The starting design was a nanobody (VHH) that sat against a helix and the neighbouring strands of its target, the ribonuclease P protein component from the Solemya velesiana gill symbiont.

Target sequence: MTAVKARFPRSSRLLKPAEFSRVFERPGKSVDNCFTVFYRSNDLEGPRLGLAISKKNVRRAVDRNLIKRLIRESFRIRQPQLGGLDIIVMARRNLPIGDRSALRDSLDKHWSNLVKRNKKR

Starting nanobody: QVQLVESGGGLVQAGGSLTLSCVASGRISNDYWVGWFRQAPGKEREFVAAILLIIGVTNYADSVKGRFTISRDDAKNTVYLQMNSLKPEETAVYYCAAVSLLSDSIRSGEYDYWGQGTQVTVSS

A model of the two together, with the target as the first chain:
């Protein structure tokens, strides 16, 4: 018996190539200047998060790690509202890496968009 | 805006091997699926294999798993389909196709760009 809601556990992560492939075959999408967020319904009790933060779009490793941390933290906060979605976040080129507030606001808007789209099912 | 040119088709004996190539040009980017479909005479076109360029994940039709391998060479903008242990029923025109993750077509499983096709004939 595990306290699933205490942290961001590995069961809430997309890690295997097949898990990414499933989302990318037929993704829903939410797009802005900072991120492109892809999603697909799963048959699970809660959401899972995968990250596709490429060197081509975010050159410096320190910046990629910062962005990954911001995404995970933002996801954890909204996790109870997201329902059964597999979600992949891709960073856009030219995102304002030095403006954490803008990045966080963008992520929160994406989560809200996903919640709305999930309700319409 | 994306052009796809296939090559490498031909005649091969059953059990033999063949490699198809698809050279992509134009406004193709890493957020594309690039893959292969085939159509035998009198049959519907069917999916064979695809690769997503940004992260290299692959999909295969069940009928070809373990025998076919899709791969890419990013420097040459080329996607390859290595076909081993070919069967006569795999005789078909093989098409390269591409679709962006951002395209509306992807939600219905459709591909937007298609090559002219290359003939593969597997003799008994």

All structures and binding effects were computed with a model, not measured. Residues were numbered sequentially along each chain, without an antibody numbering scheme.

Target F24 lay at the centre of the site, surrounded by the binder's W33 from CDR1, L52 and I55 from CDR2, and L101 from CDR3. Binder N59 hydrogen-bonded to S21 and E25 on the target helix. On the strands, binder I54 met target M90, while CDR3 covered target F38 and held target K29 through a backbone hydrogen bond from L102 and a salt bridge from D104.

## Candidate 1: D104E

The substitution D104E lengthened the CDR3 acid that paired with target K29. Predicted affinity rose, and this became the parent sequence. E104 only grazed K29, but the pose shifted: binder I54, I55 and T58 gained contacts with target S54, A52 and S21, respectively, while W33 and I55 gave up others. The benefit probably came from this resettling more than from the glutamate's own contacts.

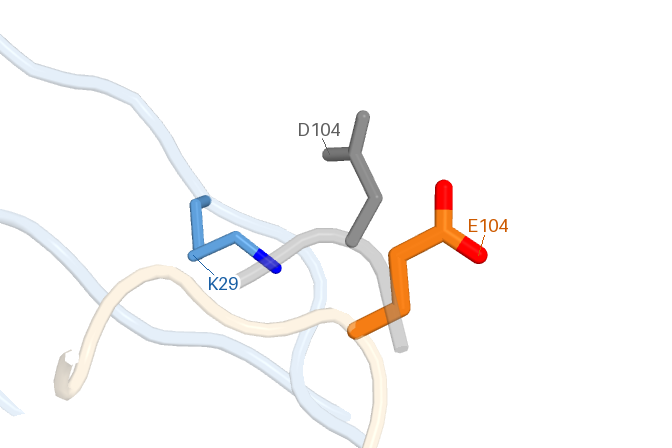
D104E beside target K29, with the old side chain gray, the new one orange and the target's residues blue. Only one of the repeated predictions is pictured each time, with dashes for its possible hydrogen bonds; a bond that most other predictions lack is treated as absent in the text.

## Candidate 2: L101I

In CDR3, L101I replaced a leucine resting on target F38. The prediction was essentially unchanged, and the parent sequence stayed. Isoleucine reached target F24, F38 and M90, suggesting that this hydrophobic patch suited either isomer.

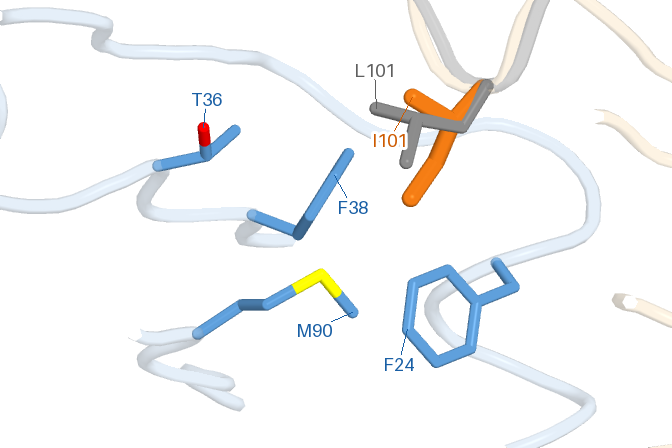
L101I among target F24, T36, F38 and M90.

## Candidate 3: L53W

L53W put a large aromatic ring on a CDR2 residue whose backbone hydrogen-bonded to target K56. The candidate ranked worse and was dropped. W53 scarcely reached K56, and binder N59 lost its hydrogen bonds to target S21 and E25, so the added bulk may have displaced the loop.

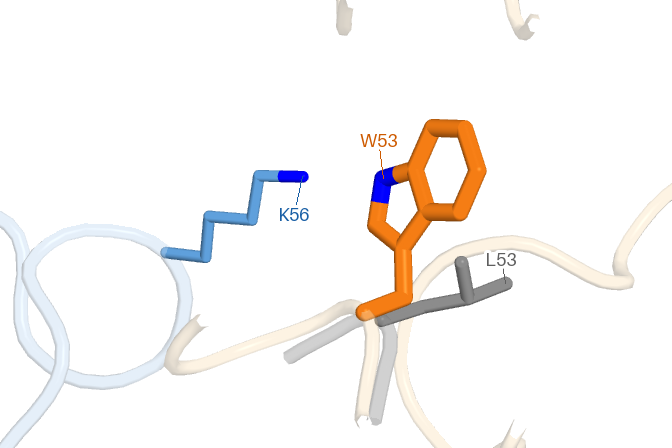
L53W near target K56.

## Candidate 4: I55L and L102E

I55L altered a CDR2 side chain lying against target F24 and A52, while L102E put an acid where CDR3 touched target K29 and bonded to it through the backbone. Predicted affinity fell steeply. No reliable pose emerged, so neither substitution could be singled out, although an opposite charge near K29 evidently did not guarantee a gain.

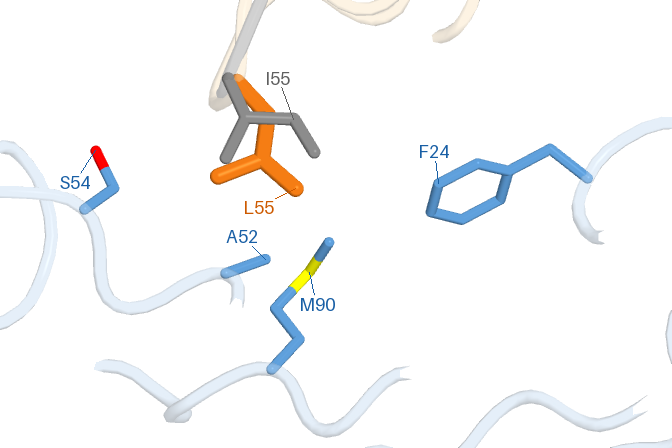
I55L laid onto the parent's pose, with target F24, A52, S54 and M90.

## Candidate 5: L53T

L53T placed a small polar residue at the CDR2 position whose backbone bonded to target K56. It came out far behind in the prediction, with no dependable placement on the target. Since both a larger and a smaller residue had fared poorly, leucine may have helped to shape the loop.

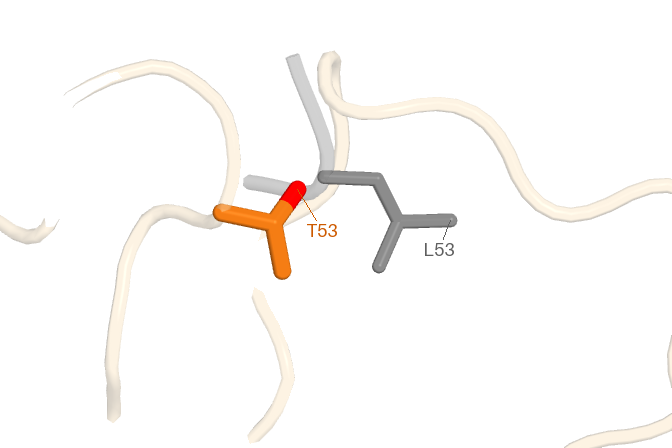
The L53T substitution in the binder.

## Candidate 6: T58N and S105R

This candidate combined T58N, where the CDR2 backbone bonded to target S21, with S105R, where CDR3 brushed target E25 and R26. The modelled interface deteriorated badly. The pose was too uncertain for contacts to explain the loss or assign it to either change.

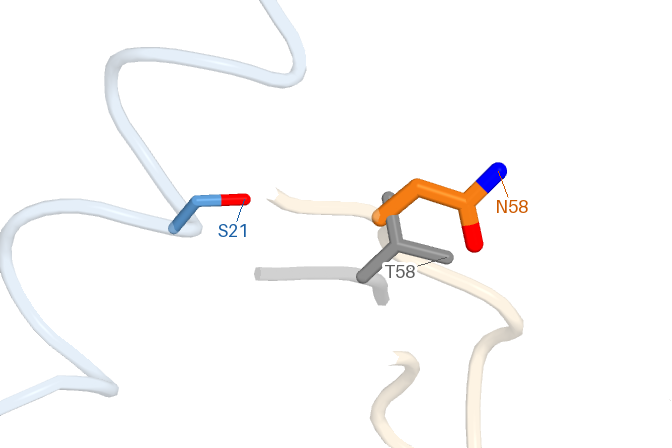
T58N next to target S21.

## Candidate 7: L102F and I106V

Within CDR3, L102F enlarged the residue holding target K29, and I106V trimmed one in faint contact with target F24 and E25. Predicted affinity fell. F102 lay against target T36 and R92 and no longer bonded to K29, whereas V106 remained marginal. Leaving K29 was a plausible cost, though L102F was never tested alone.

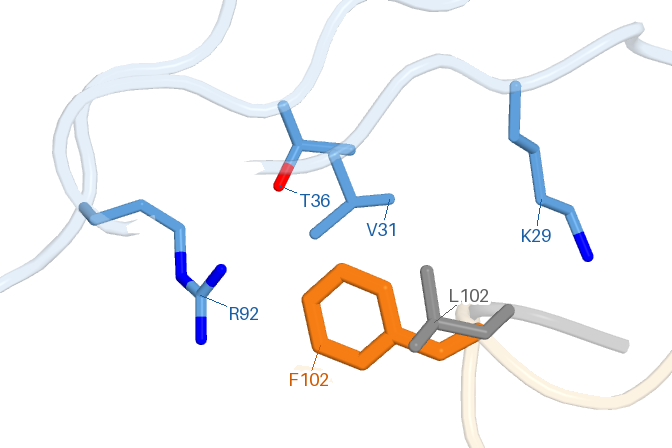
L102F with target K29, V31, T36 and R92.

## Candidate 8: S103A

S103A removed the hydroxyl from a CDR3 serine that made a backbone hydrogen bond to target K29. The modelled interface improved, and S103A joined D104E in the parent sequence. Alanine hardly touched K29, but binder I106 now settled against target E25. A small adjustment of the loop may have outweighed the lost bond.

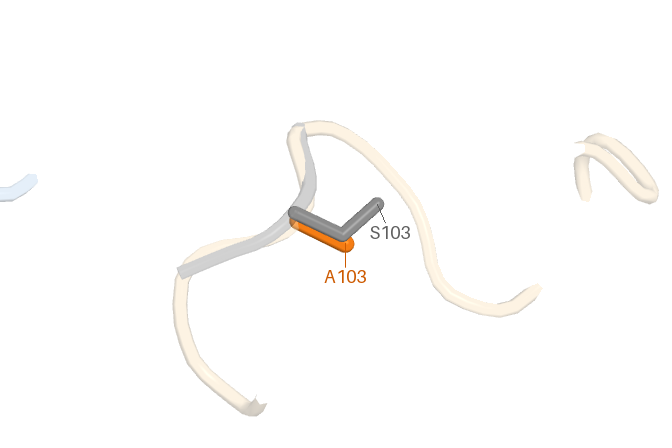
The S103A substitution in the binder.

## Candidate 9: N59D

In CDR2, N59D turned an amide that hydrogen-bonded to target S21, including its backbone, into an acid. The result ranked far worse. D59 sat near the negative charge of target E25, while binder I54 lost its packing with target K56 and L102 its hold on target K29. Repulsion and the loss of a hydrogen-bond donor were the likely causes.

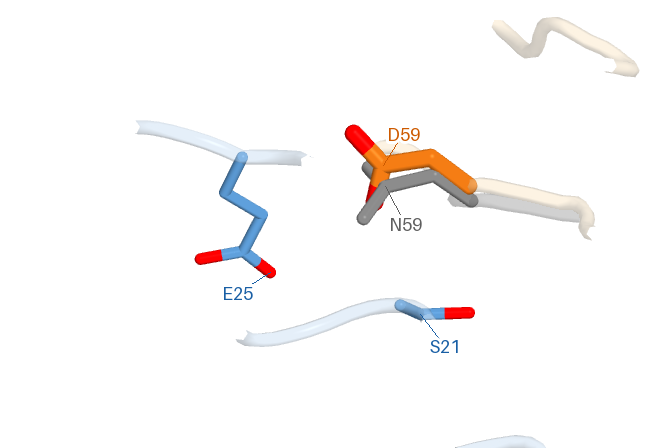
N59D beside target S21 and E25.

## Candidate 10: A103L and R107Y

A103L enlarged the CDR3 alanine at the fringe of target K29, and R107Y replaced an arginine that lay along target E25 in a salt bridge. Predicted affinity fell sharply, and no credible pose was found. Tyrosine could not supply the positive charge, but crowding by the new leucine might also have contributed.

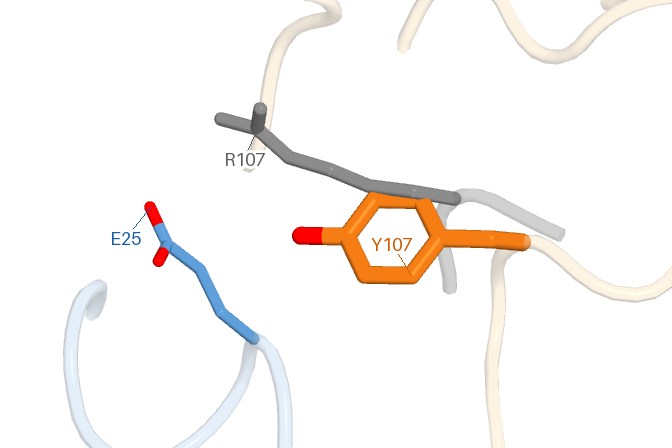
R107Y near target E25.

## Candidate 11: V57T and S105R

V57T added polarity to a CDR2 valine nestled against target F20, S21 and F24, and S105R again changed the serine near target E25 and R26. The pair came out far behind in the prediction, without a trustworthy pose. A hydroxyl among aromatic rings could have been costly, but S105R, shared with candidate 6, was also suspect.

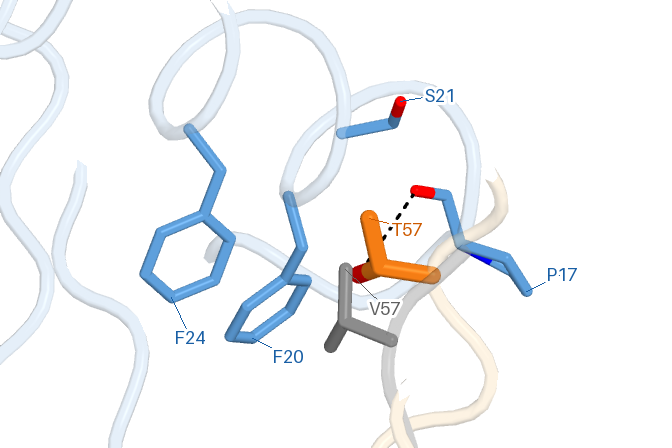
V57T among target P17, F20, S21 and F24.

## Candidate 12: L53W and I54T

L53W, at the backbone link to target K56, was now paired with I54T. Binder I54 had packed against target S54, K56 and M90 and made a backbone hydrogen bond to S54. The modelled interface deteriorated. Both new residues made only glancing contacts, suggesting a looser CDR2. Because L53W had ranked worse alone, the threonine's share was unclear.

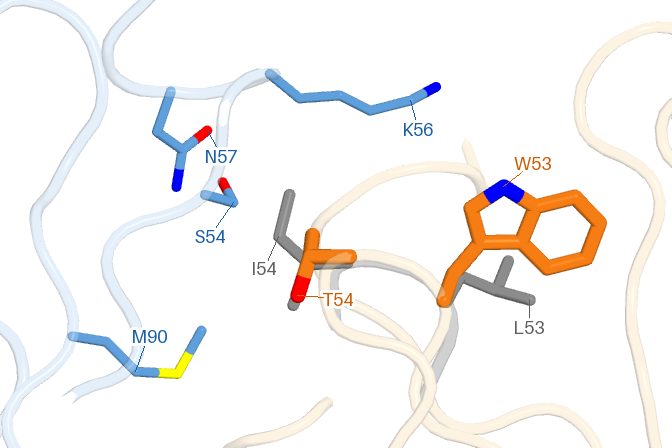
I54T and L53W with target S54, K56, N57 and M90.

## Candidate 13: S105K

S105K put a lysine in place of the CDR3 serine that skimmed target E25 and R26. It ranked far worse, leaving the pose unresolved. Both S105R candidates had behaved similarly, so a long, positive side chain seemed unsuitable here, perhaps because target R26 repelled it.

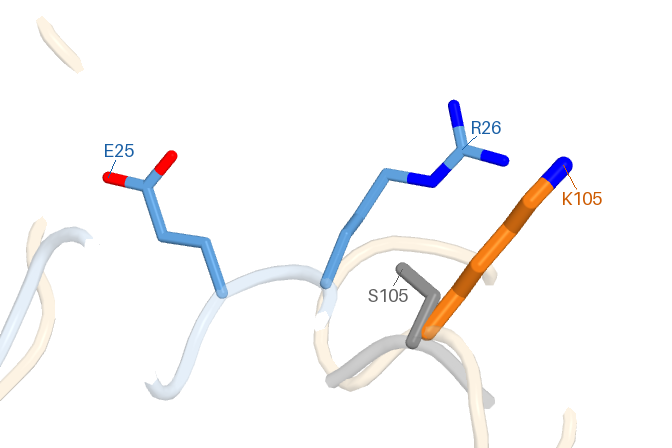
S105K laid onto the parent's pose, beside target E25 and R26.

## Candidate 14: N30D and I54M

N30D introduced an acid in CDR1, just within reach of target K56, while I54M changed the CDR2 residue spanning target S54, K56 and M90. Predicted affinity fell. D30 formed salt bridges with target K56 and R93, but M54 kept only the M90 contact, and binder L53 lost its backbone bond to K56. The new charge pairs apparently did not make up for what CDR2 had lost.

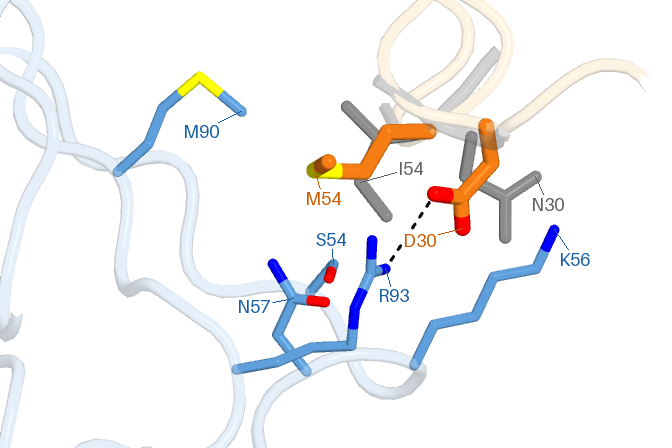
I54M and N30D with target S54, K56, N57, M90 and R93.

## Candidate 15: L101K

L101K brought a charge to the CDR3 position covering target F38 and M90. The modelled interface deteriorated severely, and the nanobody could not be placed with confidence. Since isoleucine had been tolerated, the likely problem was burying a charge in a hydrophobic patch.

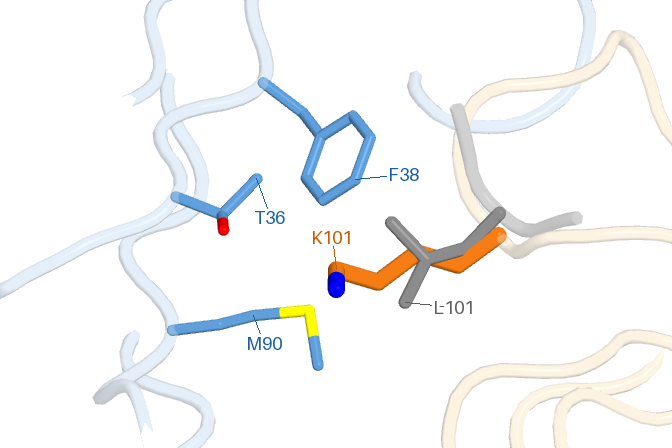
L101K near target T36, F38 and M90.

## Candidate 16: E104D and S105N

E104D restored the original aspartate, and S105N gave its neighbour an amide. Both old residues had only brushed target E25 and R26, with E104 also grazing target P27 and K29. This candidate came out far ahead in the prediction and became the parent sequence. D104 regained the salt bridge to K29, and N105 rested against R26. Glutamate had been preferred in candidate 1, so the better acid may have depended on its neighbours, or S105N may have supplied the gain; no variant separated the two.

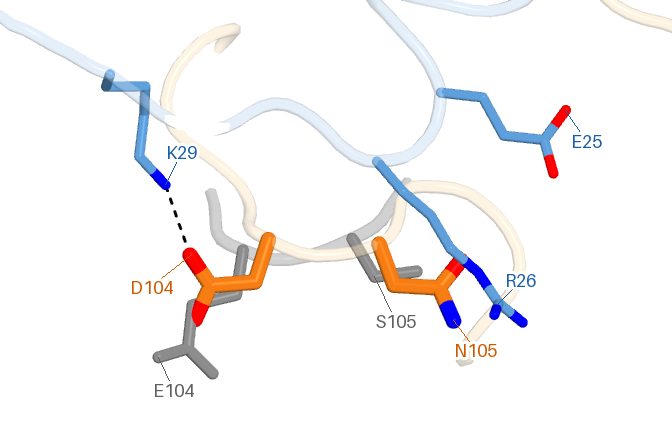
E104D and S105N with target E25, R26 and K29.

## Candidate 17: L52I

L52I moved the branch point of a CDR2 side chain lying against target F24. Predicted affinity fell a long way. I52 still met F24, but the nanobody adopted a different pose. Branching closer to the backbone may have disturbed the loop, although the local contact did not explain the loss.

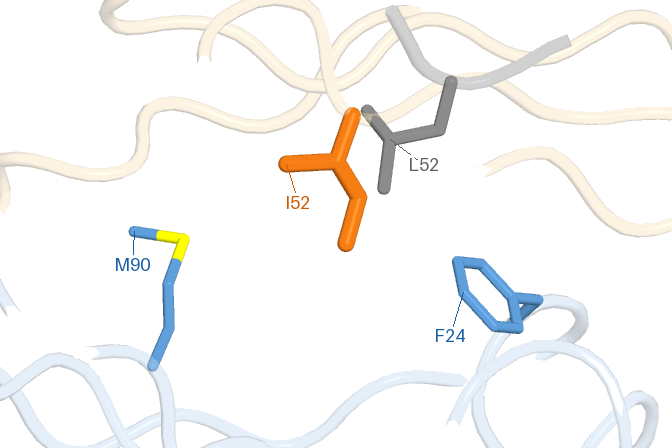
L52I beside target F24 and M90.

## The resulting design

The best design overall was candidate 16: QVQLVESGGGLVQAGGSLTLSCVASGRISNDYWVGWFRQAPGKEREFVAAILLIIGVTNYADSVKGRFTISRDDAKNTVYLQMNSLKPEETAVYYCAAVSLLADNIRSGEYDYWGQGTQVTVSS

It differed from the start only by S103A and S105N, since position 104 had returned to aspartate. It ranked far better than the starting design, and its interface was predicted with confidence.

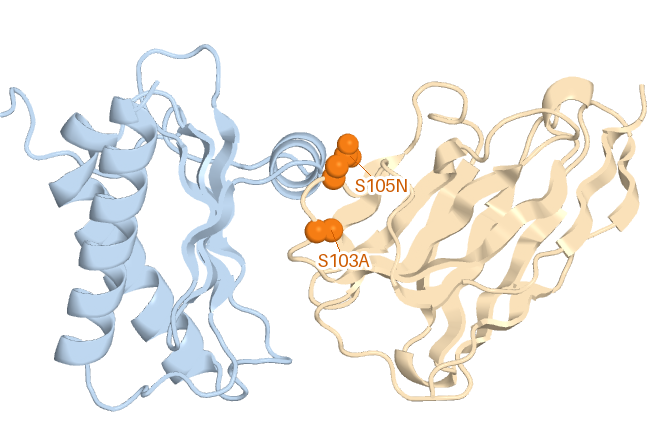
The whole final complex, with the target pale blue, the binder pale orange and the side chains that differ from the start as orange spheres.

The predictions favored a hydrophobic centre, with binder W33, L52, I55 and V57 around target F24, I54 on target M90, and L101 on target F38 and M90. Shape mattered unevenly: position 101 accepted isoleucine, whereas position 52 preferred leucine, and leucine also outranked both replacements at 53.

Around that centre, they favored backbone hydrogen bonds from binder L53, I54, T58, L102 and I106 to target K56, S54, S21, K29 and E25, respectively. The preferred polar side chains were a neutral amide at 59 for target S21 and E25, and aspartate at 104 for target K29 together with asparagine at 105 against target R26, following a small alanine at 103. Salt bridges from binder R107 to target E25 and from framework D74 to target K56 completed the modelled rim, though neither was tested in isolation.

The changes to avoid, by these predictions, were an acid at 59, a positive charge at 101 or 105, and substitutions that drew CDR2 away from target S54 and K56 or binder position 102 away from target K29.